User: The target is heat shock protein HspQ from bacteria.

Target sequence: MKTAKFAIGQVVRHRLFSFRGIIFDVDPQFANTEEWYQSIPAEVRPNKDQPFYHLLAENSETEYIAYVSEQNLLEDDSDEPVRHPQIRDLFDRRPDGHYEPKRQSRH

Starting nanobody, numbered sequentially along the chain: QVQLQESGGGLVQAGGSLRLTCALSERVSRGTVVGWFRQPPGKEREFVASLLWSVGSAHYTDSVKGRFTISRDNAENTLYLQMNSLKTEDTAVYYCAATPSGRFFTPASPDYWGQGTQVTVSS

In silico complex, binder last:
């Protein structure tokens, strides 16, 4: 049984590449297509049998949706807010700086 | 793989409304972004609206905010674009598209496109 290490609303960063994001959904194991999986370079291709996270992601140039295995994520404890335009549609920011999903976006 | 088919285009007077429909041949992954693009006469294809399939969150280009609404019906596997208060500059071929999640730090381009449906707004 695989227990997810990270939670919805948590800010995470990629351990190898310069991007980070807010988790808005979690798959208990890889749930994209085989074609998508095989497009990952073999030397960094993750194990399918682990949680995969859907991120509202940003890098230095743009914002996008990323799909990342648990093995490639680290906590992001920076004070900087994530600037993805859809964050305001999906989350409220709490007084402690964490992001809480909006109730209507959980449907 | 997934095939997209638009319908609902046509001729409409300025100020009118149309609803575009996009049928998807099979379910998309939870992280897929679906959306609408348009190609005005003599111009390049441009972004109109997108929707995160799993949660229904939407994003719009500035020129259509407040006038267009993107939505989906998960049971019917269908994407919609409700277009209100249409203007002549909205005249274009409208395309449905699906974009898988990006890998690493690189955003993905739409991998799947429909054939397009013509929308013509007359004054």
């Amino acid at each position: 049984m695989k227990t997810a290490k990270f939670a919805i609303g948590q800010v995470v960063r990629h351990r190898l590449f310069s991007f980070r994001g807010i988790i808005f959904d979690v798959d208990p194991q890889f749930a994209n297509t085989e074609e998508w999986y095989q497009s990952i370079p073999a030397e960094v291709r993750p194990n399918k049998d682990q949680p995969f996270y859907h991120l509202l992601a940003e890098n230095s140039e743009t914002e996008y949706i990323a799909y990342v295995s648990e093995q490639n994520l680290l906590e992001d404890d920076s004070d900087e807010p994530v600037r993805h335009p859809q964050i305001r549609d999906l989350f409220d920011r709490r007084p402690d700086g964490h992001y809480e999903p909006k109730r209507q976006s959980r449907h | 793989q997934v095939q997209l088919q638009e319908s609902g285009g046509g001729l409409v007077q300025a100020g009118g409304s149309l609803r575009l429909t996009c049928a998807l041949s099979e379910r998309v992954s939870r992280g897929t972004v679906v959306g609408w693009f348009r190609q005005p006469p003599g111009k390049e294809r441009e972004f109109v609206a997108s929707l995160l399939w799993s949660v229904g969150s939407a994003h719009y280009t500035d020129s259509v905010k407040g006038r267009f609404t993107i939505s989906r019906d998960n049971a019917e596997n269908t994407l919609y674009l409700q277009m209100n208060s249409l203007k002549t500059e909205d005249t274009a071929v409208y395309y449905c598209a699906a974009t898988p999640s990006g890998r690493f730090f690189t955003p993905a381009s739409p991998d799947y496109w429909g054939q397009g449906t013509q929308v013509t707004v007359s004054s």

Expert: All structures and binding effects described here are computed predictions, not measurements.

User: What would you expect S101T/R103K to do to binding in the first trial?

Expert: Probably weaken it, so the starting design remains the template. In CDR3, Ser101 makes a backbone hydrogen bond to the target's Trp36 and rests against Ile65 and Ala66, while Arg103 hydrogen-bonds to the target's Ser39. The variant has no reliable pose, so neither replacement can be singled out.

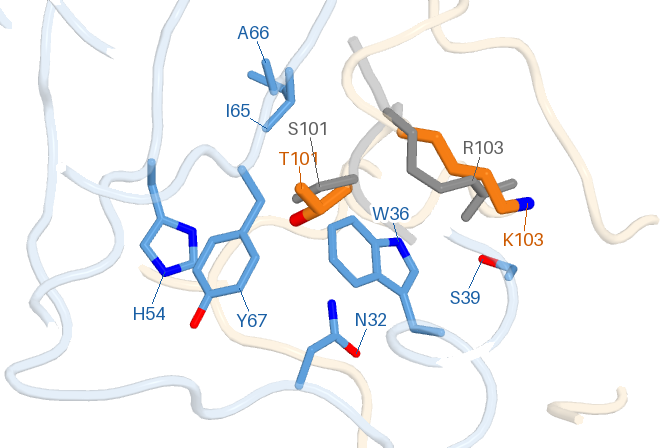
S101T/R103K near the target's Trp36, Ser39 and Ile65, with old side chains gray, new ones orange and target residues blue. These views use one predicted model apiece and draw its polar contacts as dashes; the text counts only contacts that most of the models share.

User: Rate G31A/V33I/L52M: helps, hurts, or neutral?

Expert: It is predicted to hurt. In CDR1, Gly31 grazes the target's His54 and Ile65, and Val33 leans on Ile65. CDR2's Leu52 meets the target's Phe24 and Ile65. The variant's placement is uncertain, but added bulk or altered shape may crowd this patch.

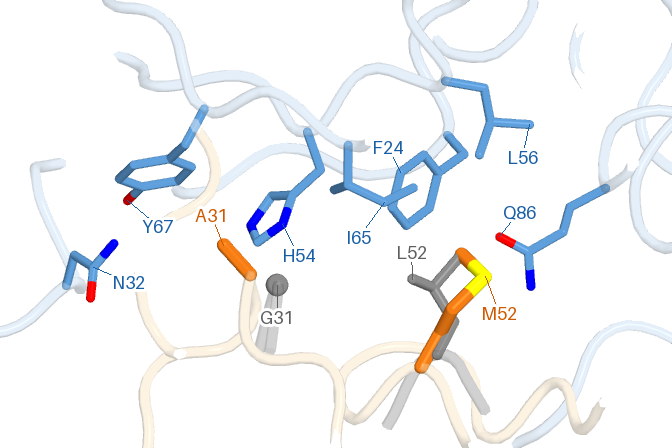
L52M and G31A near the target's Phe24, His54 and Ile65.

User: Does L52D/S57N/R103G improve or worsen binding?

Expert: It worsens predicted binding, leaving no dependable pose. Aspartate brings charge to Leu52's hydrophobic site, which is usually costly. The trial also alters CDR2's Ser57, which hydrogen-bonds to the target's Gln86, and removes the binder's side chain that reached the target's Ser39.

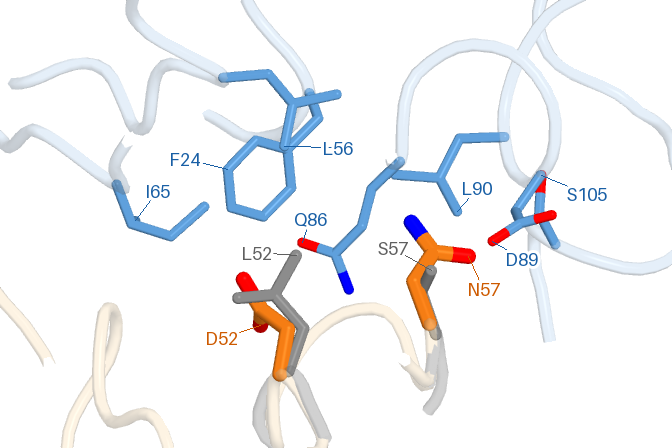
L52D and S57N in an overlay near the target's Phe24, Ile65 and Gln86.

User: What would you expect from S101G/F104P?

Expert: Probably weaker binding. CDR3's Phe104 lies against the target's Phe17, Ile40 and Val44, with a backbone hydrogen bond to Tyr64. Proline gives up the aromatic ring, and glycine may loosen the loop, though the new pose is too uncertain to tell.

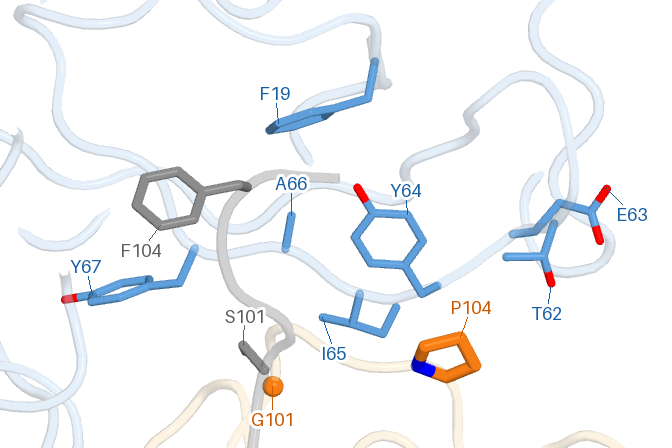
S101G/F104P in an overlay near the target's Thr62, Tyr64 and Ile65.

User: Does G31L/V55E/F105Y help, hurt, or do neither?

Expert: It probably hurts, and no clear pose emerges. CDR2's Val55 touches the target's Leu90, and CDR3's Phe105 meets the target's Phe17 and Phe19. Both nonpolar contacts receive more polar side chains, while leucine may crowd Gly31's site.

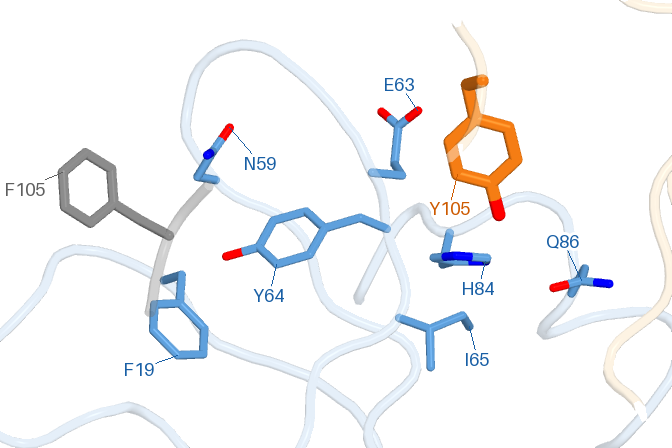
F105Y in an overlay near the target's Phe19, Asn59 and Tyr64.

User: Can you tell me whether S101T/F104P improves or worsens binding?

Expert: It improves predicted binding and becomes the template. Thr101 keeps the backbone bond to the target's Trp36, nestles against Trp36 and Tyr67, and hydrogen-bonds to Ile65's backbone. Pro104 gives up phenylalanine's contacts and rests on the target's Thr62. Elsewhere, the binder's Ala58 gains a backbone bond to the target's Asp89, while Arg103 loses its bond to Ser39.

Each replacement fared worse with another partner, so the pairing seems to matter. Proline may shape the loop so that threonine can use both its methyl and its hydroxyl.

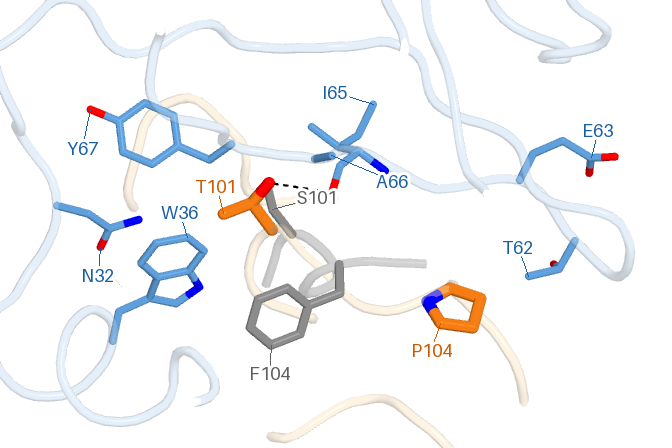
S101T/F104P in an overlay near the target's Trp36, Thr62, Ile65 and Tyr67.

User: What would V55Y/H59A do to binding, if anything?

Expert: Probably nothing, so the template stays. Tyr55 keeps valine's contact with the target's Leu90, adds Phe24 and hydrogen-bonds to Asp25. In CDR2, Ala59 touches the target's Pro85 as histidine did. The extra contacts bring no clear gain, perhaps because the binder's Ser57 stops pressing against the target's Gln86.

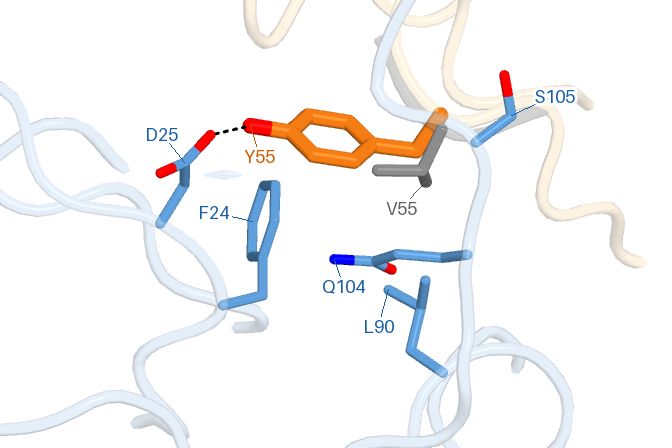
V55Y near the target's Phe24, Asp25 and Leu90.

User: Rate T101G/P104I: helps, hurts, or neutral?

Expert: It is predicted to hurt badly, with no trustworthy pose. Glycine removes the side chain that fits against the target's Trp36 and Tyr67, and isoleucine replaces the ring resting on its Thr62. Both could make CDR3 more flexible.

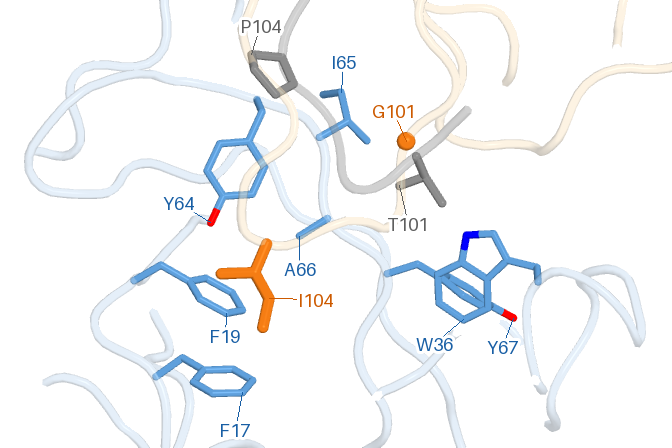
T101G/P104I near the target's Trp36, Tyr64 and Tyr67.

User: Can you tell me whether G56N/H59T/R103K improves or worsens binding?

Expert: It improves predicted binding, and all three replacements enter the template. Thr59 contacts the target's Gln86 instead of Pro85, and the binder's Leu52 now reaches Gln86 too, although Ala58 loses its bond to the target's Asp89. In CDR2, Asn56 makes no lasting contact, like glycine before it. Lys103 only brushes the target's Tyr64 and Ile65, as arginine did. A closer fit around Gln86 may explain the gain, but no replacement is isolated.

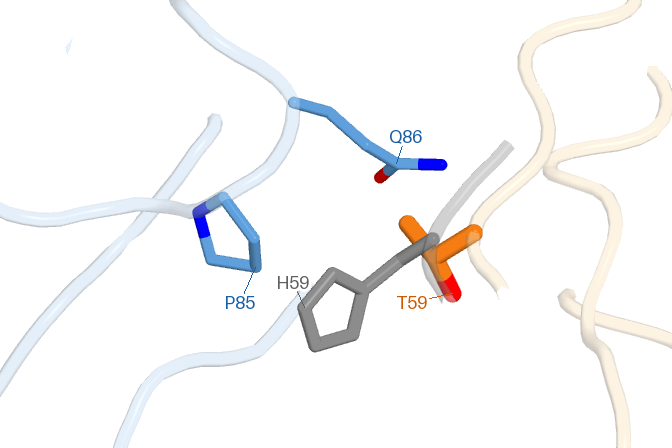
H59T near the target's Pro85 and Gln86.

User: What would you expect R30V/V55A to do?

Expert: Probably weaken binding. CDR1's Arg30 forms salt bridges with the target's Asp25 and Asp27, whereas valine merely touches Asp25 and His54. Ala55 keeps the target's Leu90 but loses Phe24, which valine reaches in this template. Losing either the charge pairing or the hydrophobic cover could be responsible.

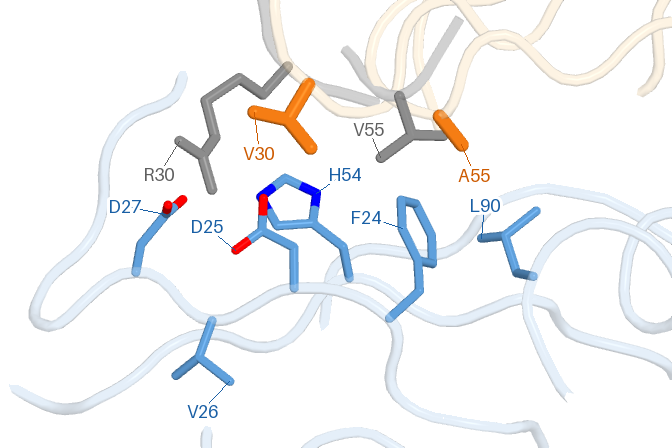
R30V/V55A near the target's Phe24, Asp25, Asp27 and Leu90.

User: How does S29G/L52W/G102F rate?

Expert: It probably hurts a great deal, and its pose is unresolved. CDR1's Ser29 only skims the target's Asn32, so the other sites seem likelier causes. Leu52 fits among the target's Phe24, Ile65 and Gln86, and CDR3's Gly102 bonds backbone to backbone with Ile65. Large rings may not fit either spot.

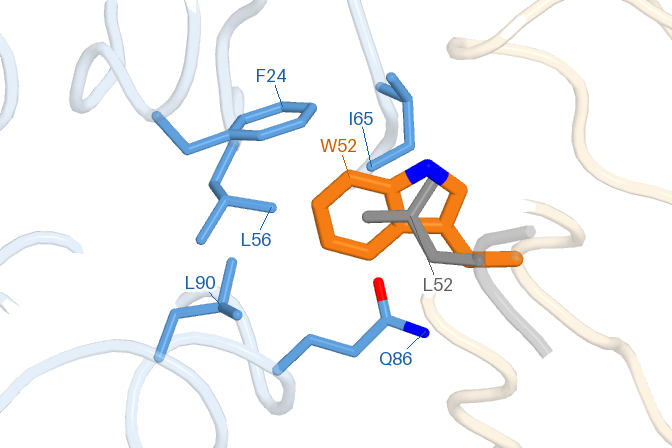
L52W near the target's Phe24, Ile65 and Gln86.

User: Does T59H/P104G improve or worsen binding?

Expert: It is expected to worsen it. His59 returns to the target's Pro85, and the binder's Leu52 loses Gln86. Gly104 just grazes the target's Glu63 and Tyr64, where proline sat against Thr62 and Tyr64. The binder's Thr101 also loses its packing against Trp36 and its bond to Ile65. That fits the idea that proline braces the loop, though histidine may share the blame.

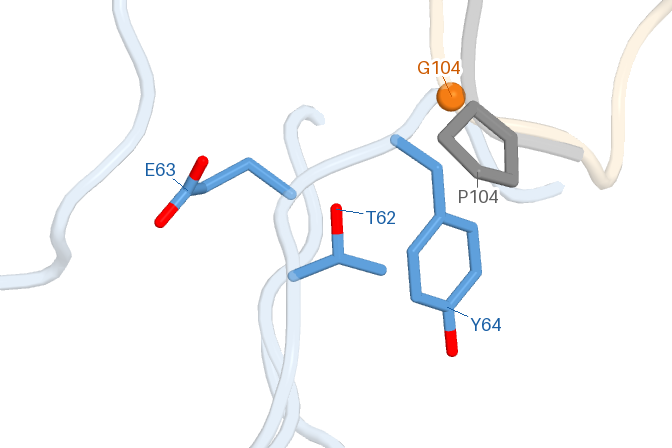
P104G near the target's Thr62, Glu63 and Tyr64.

User: What effect would you expect from L52Y/P104H?

Expert: Probably much weaker binding. No reliable pose shows why, but tyrosine may overfill leucine's place beside the target's Phe24 and Ile65, while histidine removes proline's restraint on CDR3.

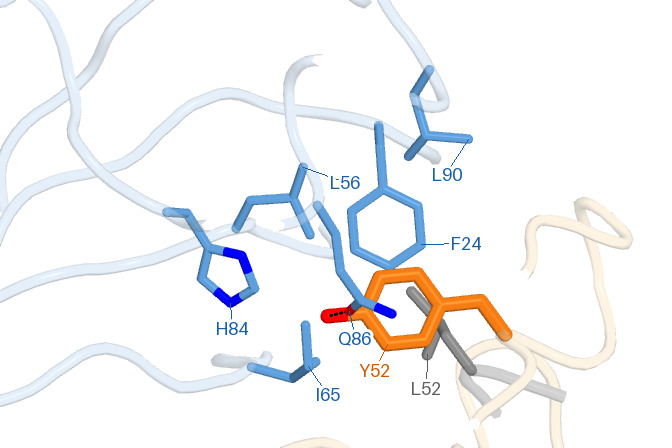
L52Y near the target's Phe24, Ile65 and Gln86.

User: Rate R30Y/A58S/G102A: helps, hurts, or neutral?

Expert: It hurts sharply in the prediction, which cannot place the binder firmly. Tyrosine lacks the charge to pair with the target's Asp25 and Asp27, and even alanine might disturb Gly102's close approach to the target's Ile65. The binder's Ala58 had only glancing contact with Gln86 and Asp89.

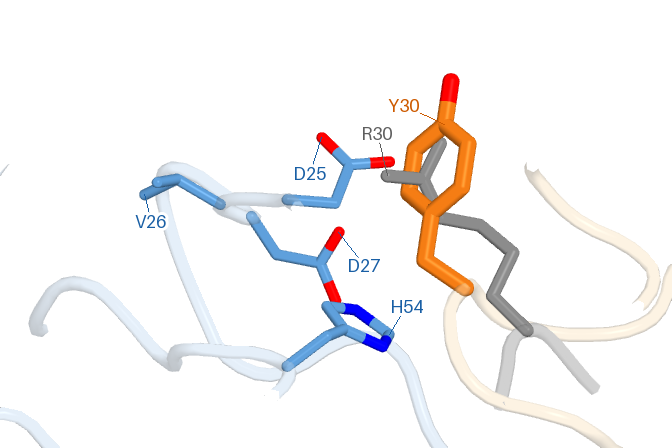
R30Y near the target's Asp25, Asp27 and His54.

User: Does R30K/S57Y improve or worsen binding to the target?

Expert: It is predicted to worsen it considerably. Lys30 keeps the salt bridges to the target's Asp25 and Asp27 and adds contact with His54. Tyr57 still hydrogen-bonds to the target's Asp89, as serine does in this template, and spreads over Gln86, Asp89 and Leu90. However, serine's backbone bond to Gln86 disappears, as does Leu52's contact there. Tyrosine's bulk is the likelier culprit, despite its broader contact.

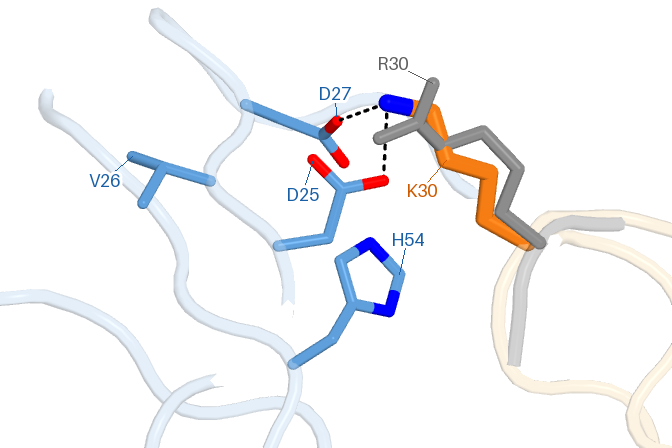
R30K near the target's Asp25, Asp27 and His54.

User: What would L52I/S57K do to the strength of binding?

Expert: Probably weaken it greatly, with the pose left uncertain. Isoleucine branches closer to the backbone than leucine, which may spoil the fit against the target's Phe24 and Ile65. Lysine could in principle pair with the target's Asp89, but may be too long for serine's spot.

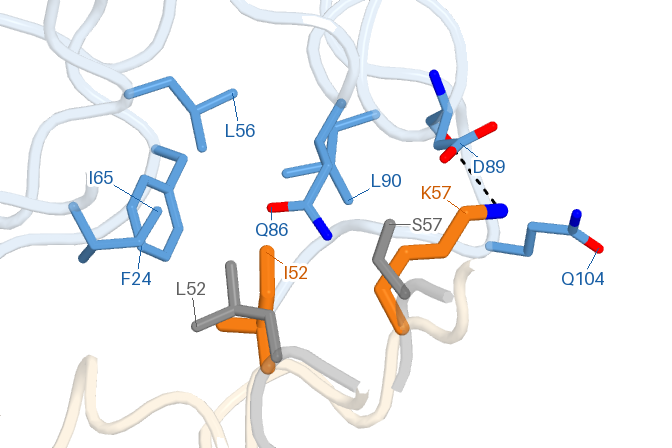
L52I/S57K near the target's Phe24, Ile65, Gln86 and Asp89.

User: Does R30Q/S57Y help, hurt, or do neither?

Expert: It is predicted to hurt severely, and no convincing pose appears. Glutamine cannot form salt bridges with the target's Asp25 and Asp27, and tyrosine may again disturb CDR2's fit at the target's Gln86.

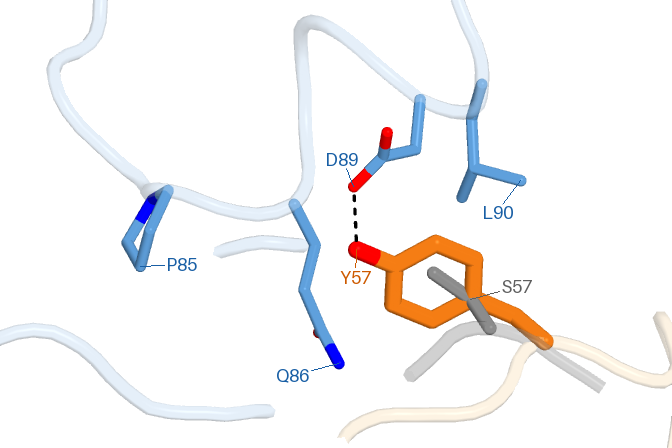
S57Y near the target's Gln86, Asp89 and Leu90.

User: Can you tell me whether S29L/R30K improves or worsens binding?

Expert: It improves predicted binding and becomes the template. Leu29 settles against the target's Asn32, which serine only skimmed. Lys30 preserves the salt bridges and also lies against the target's Asp25 and His54. Either could supply the gain, and the result suggests that tyrosine caused the decline with R30K/S57Y.

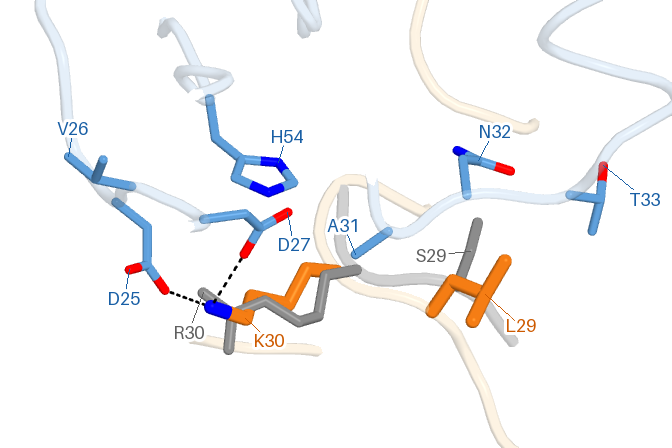
S29L/R30K near the target's Asp25, Asp27, Asn32 and His54.

User: Which design is best overall?

Expert: This last template, carrying S29L/R30K/G56N/H59T/S101T/R103K/F104P. It is predicted to bind far better than the start, with a confidently modelled interface.

Final sequence: QVQLQESGGGLVQAGGSLRLTCALSERVLKGTVVGWFRQPPGKEREFVASLLWSVNSATYTDSVKGRFTISRDNAENTLYLQMNSLKTEDTAVYYCAATPTGKPFTPASPDYWGQGTQVTVSS

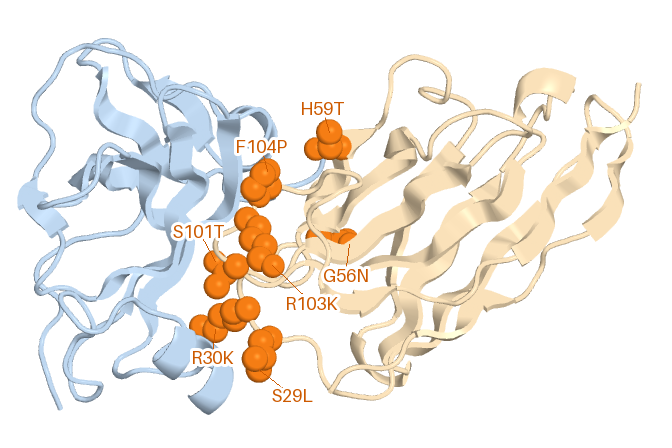
The final complex, with the target pale blue, the binder pale orange and side chains that differ from the start as orange spheres.

User: What does this target want from a binder?

Expert: In CDR1, the predictions favor a positive charge at position 30, facing the target's Asp25 and Asp27, with Leu29 against its Asn32. In CDR2, they favor Leu52 against the target's Phe24, Ile65 and Gln86, a hydrophobic side chain at 55 covering Phe24 and Leu90, and a small, polar Ser57 bonding to Gln86 and Asp89. In CDR3, they favor Thr101 together with Pro104, contacting the target's Trp36, Tyr67, Thr62 and Tyr64, while Gly102 pairs with Ile65's backbone.

They disfavor neutral residues at binder position 30, replacing Leu52 or Gly102, enlarging Ser57, and breaking up the threonine and proline pair. These replacements were all tested alongside others, so their individual effects remain inferences.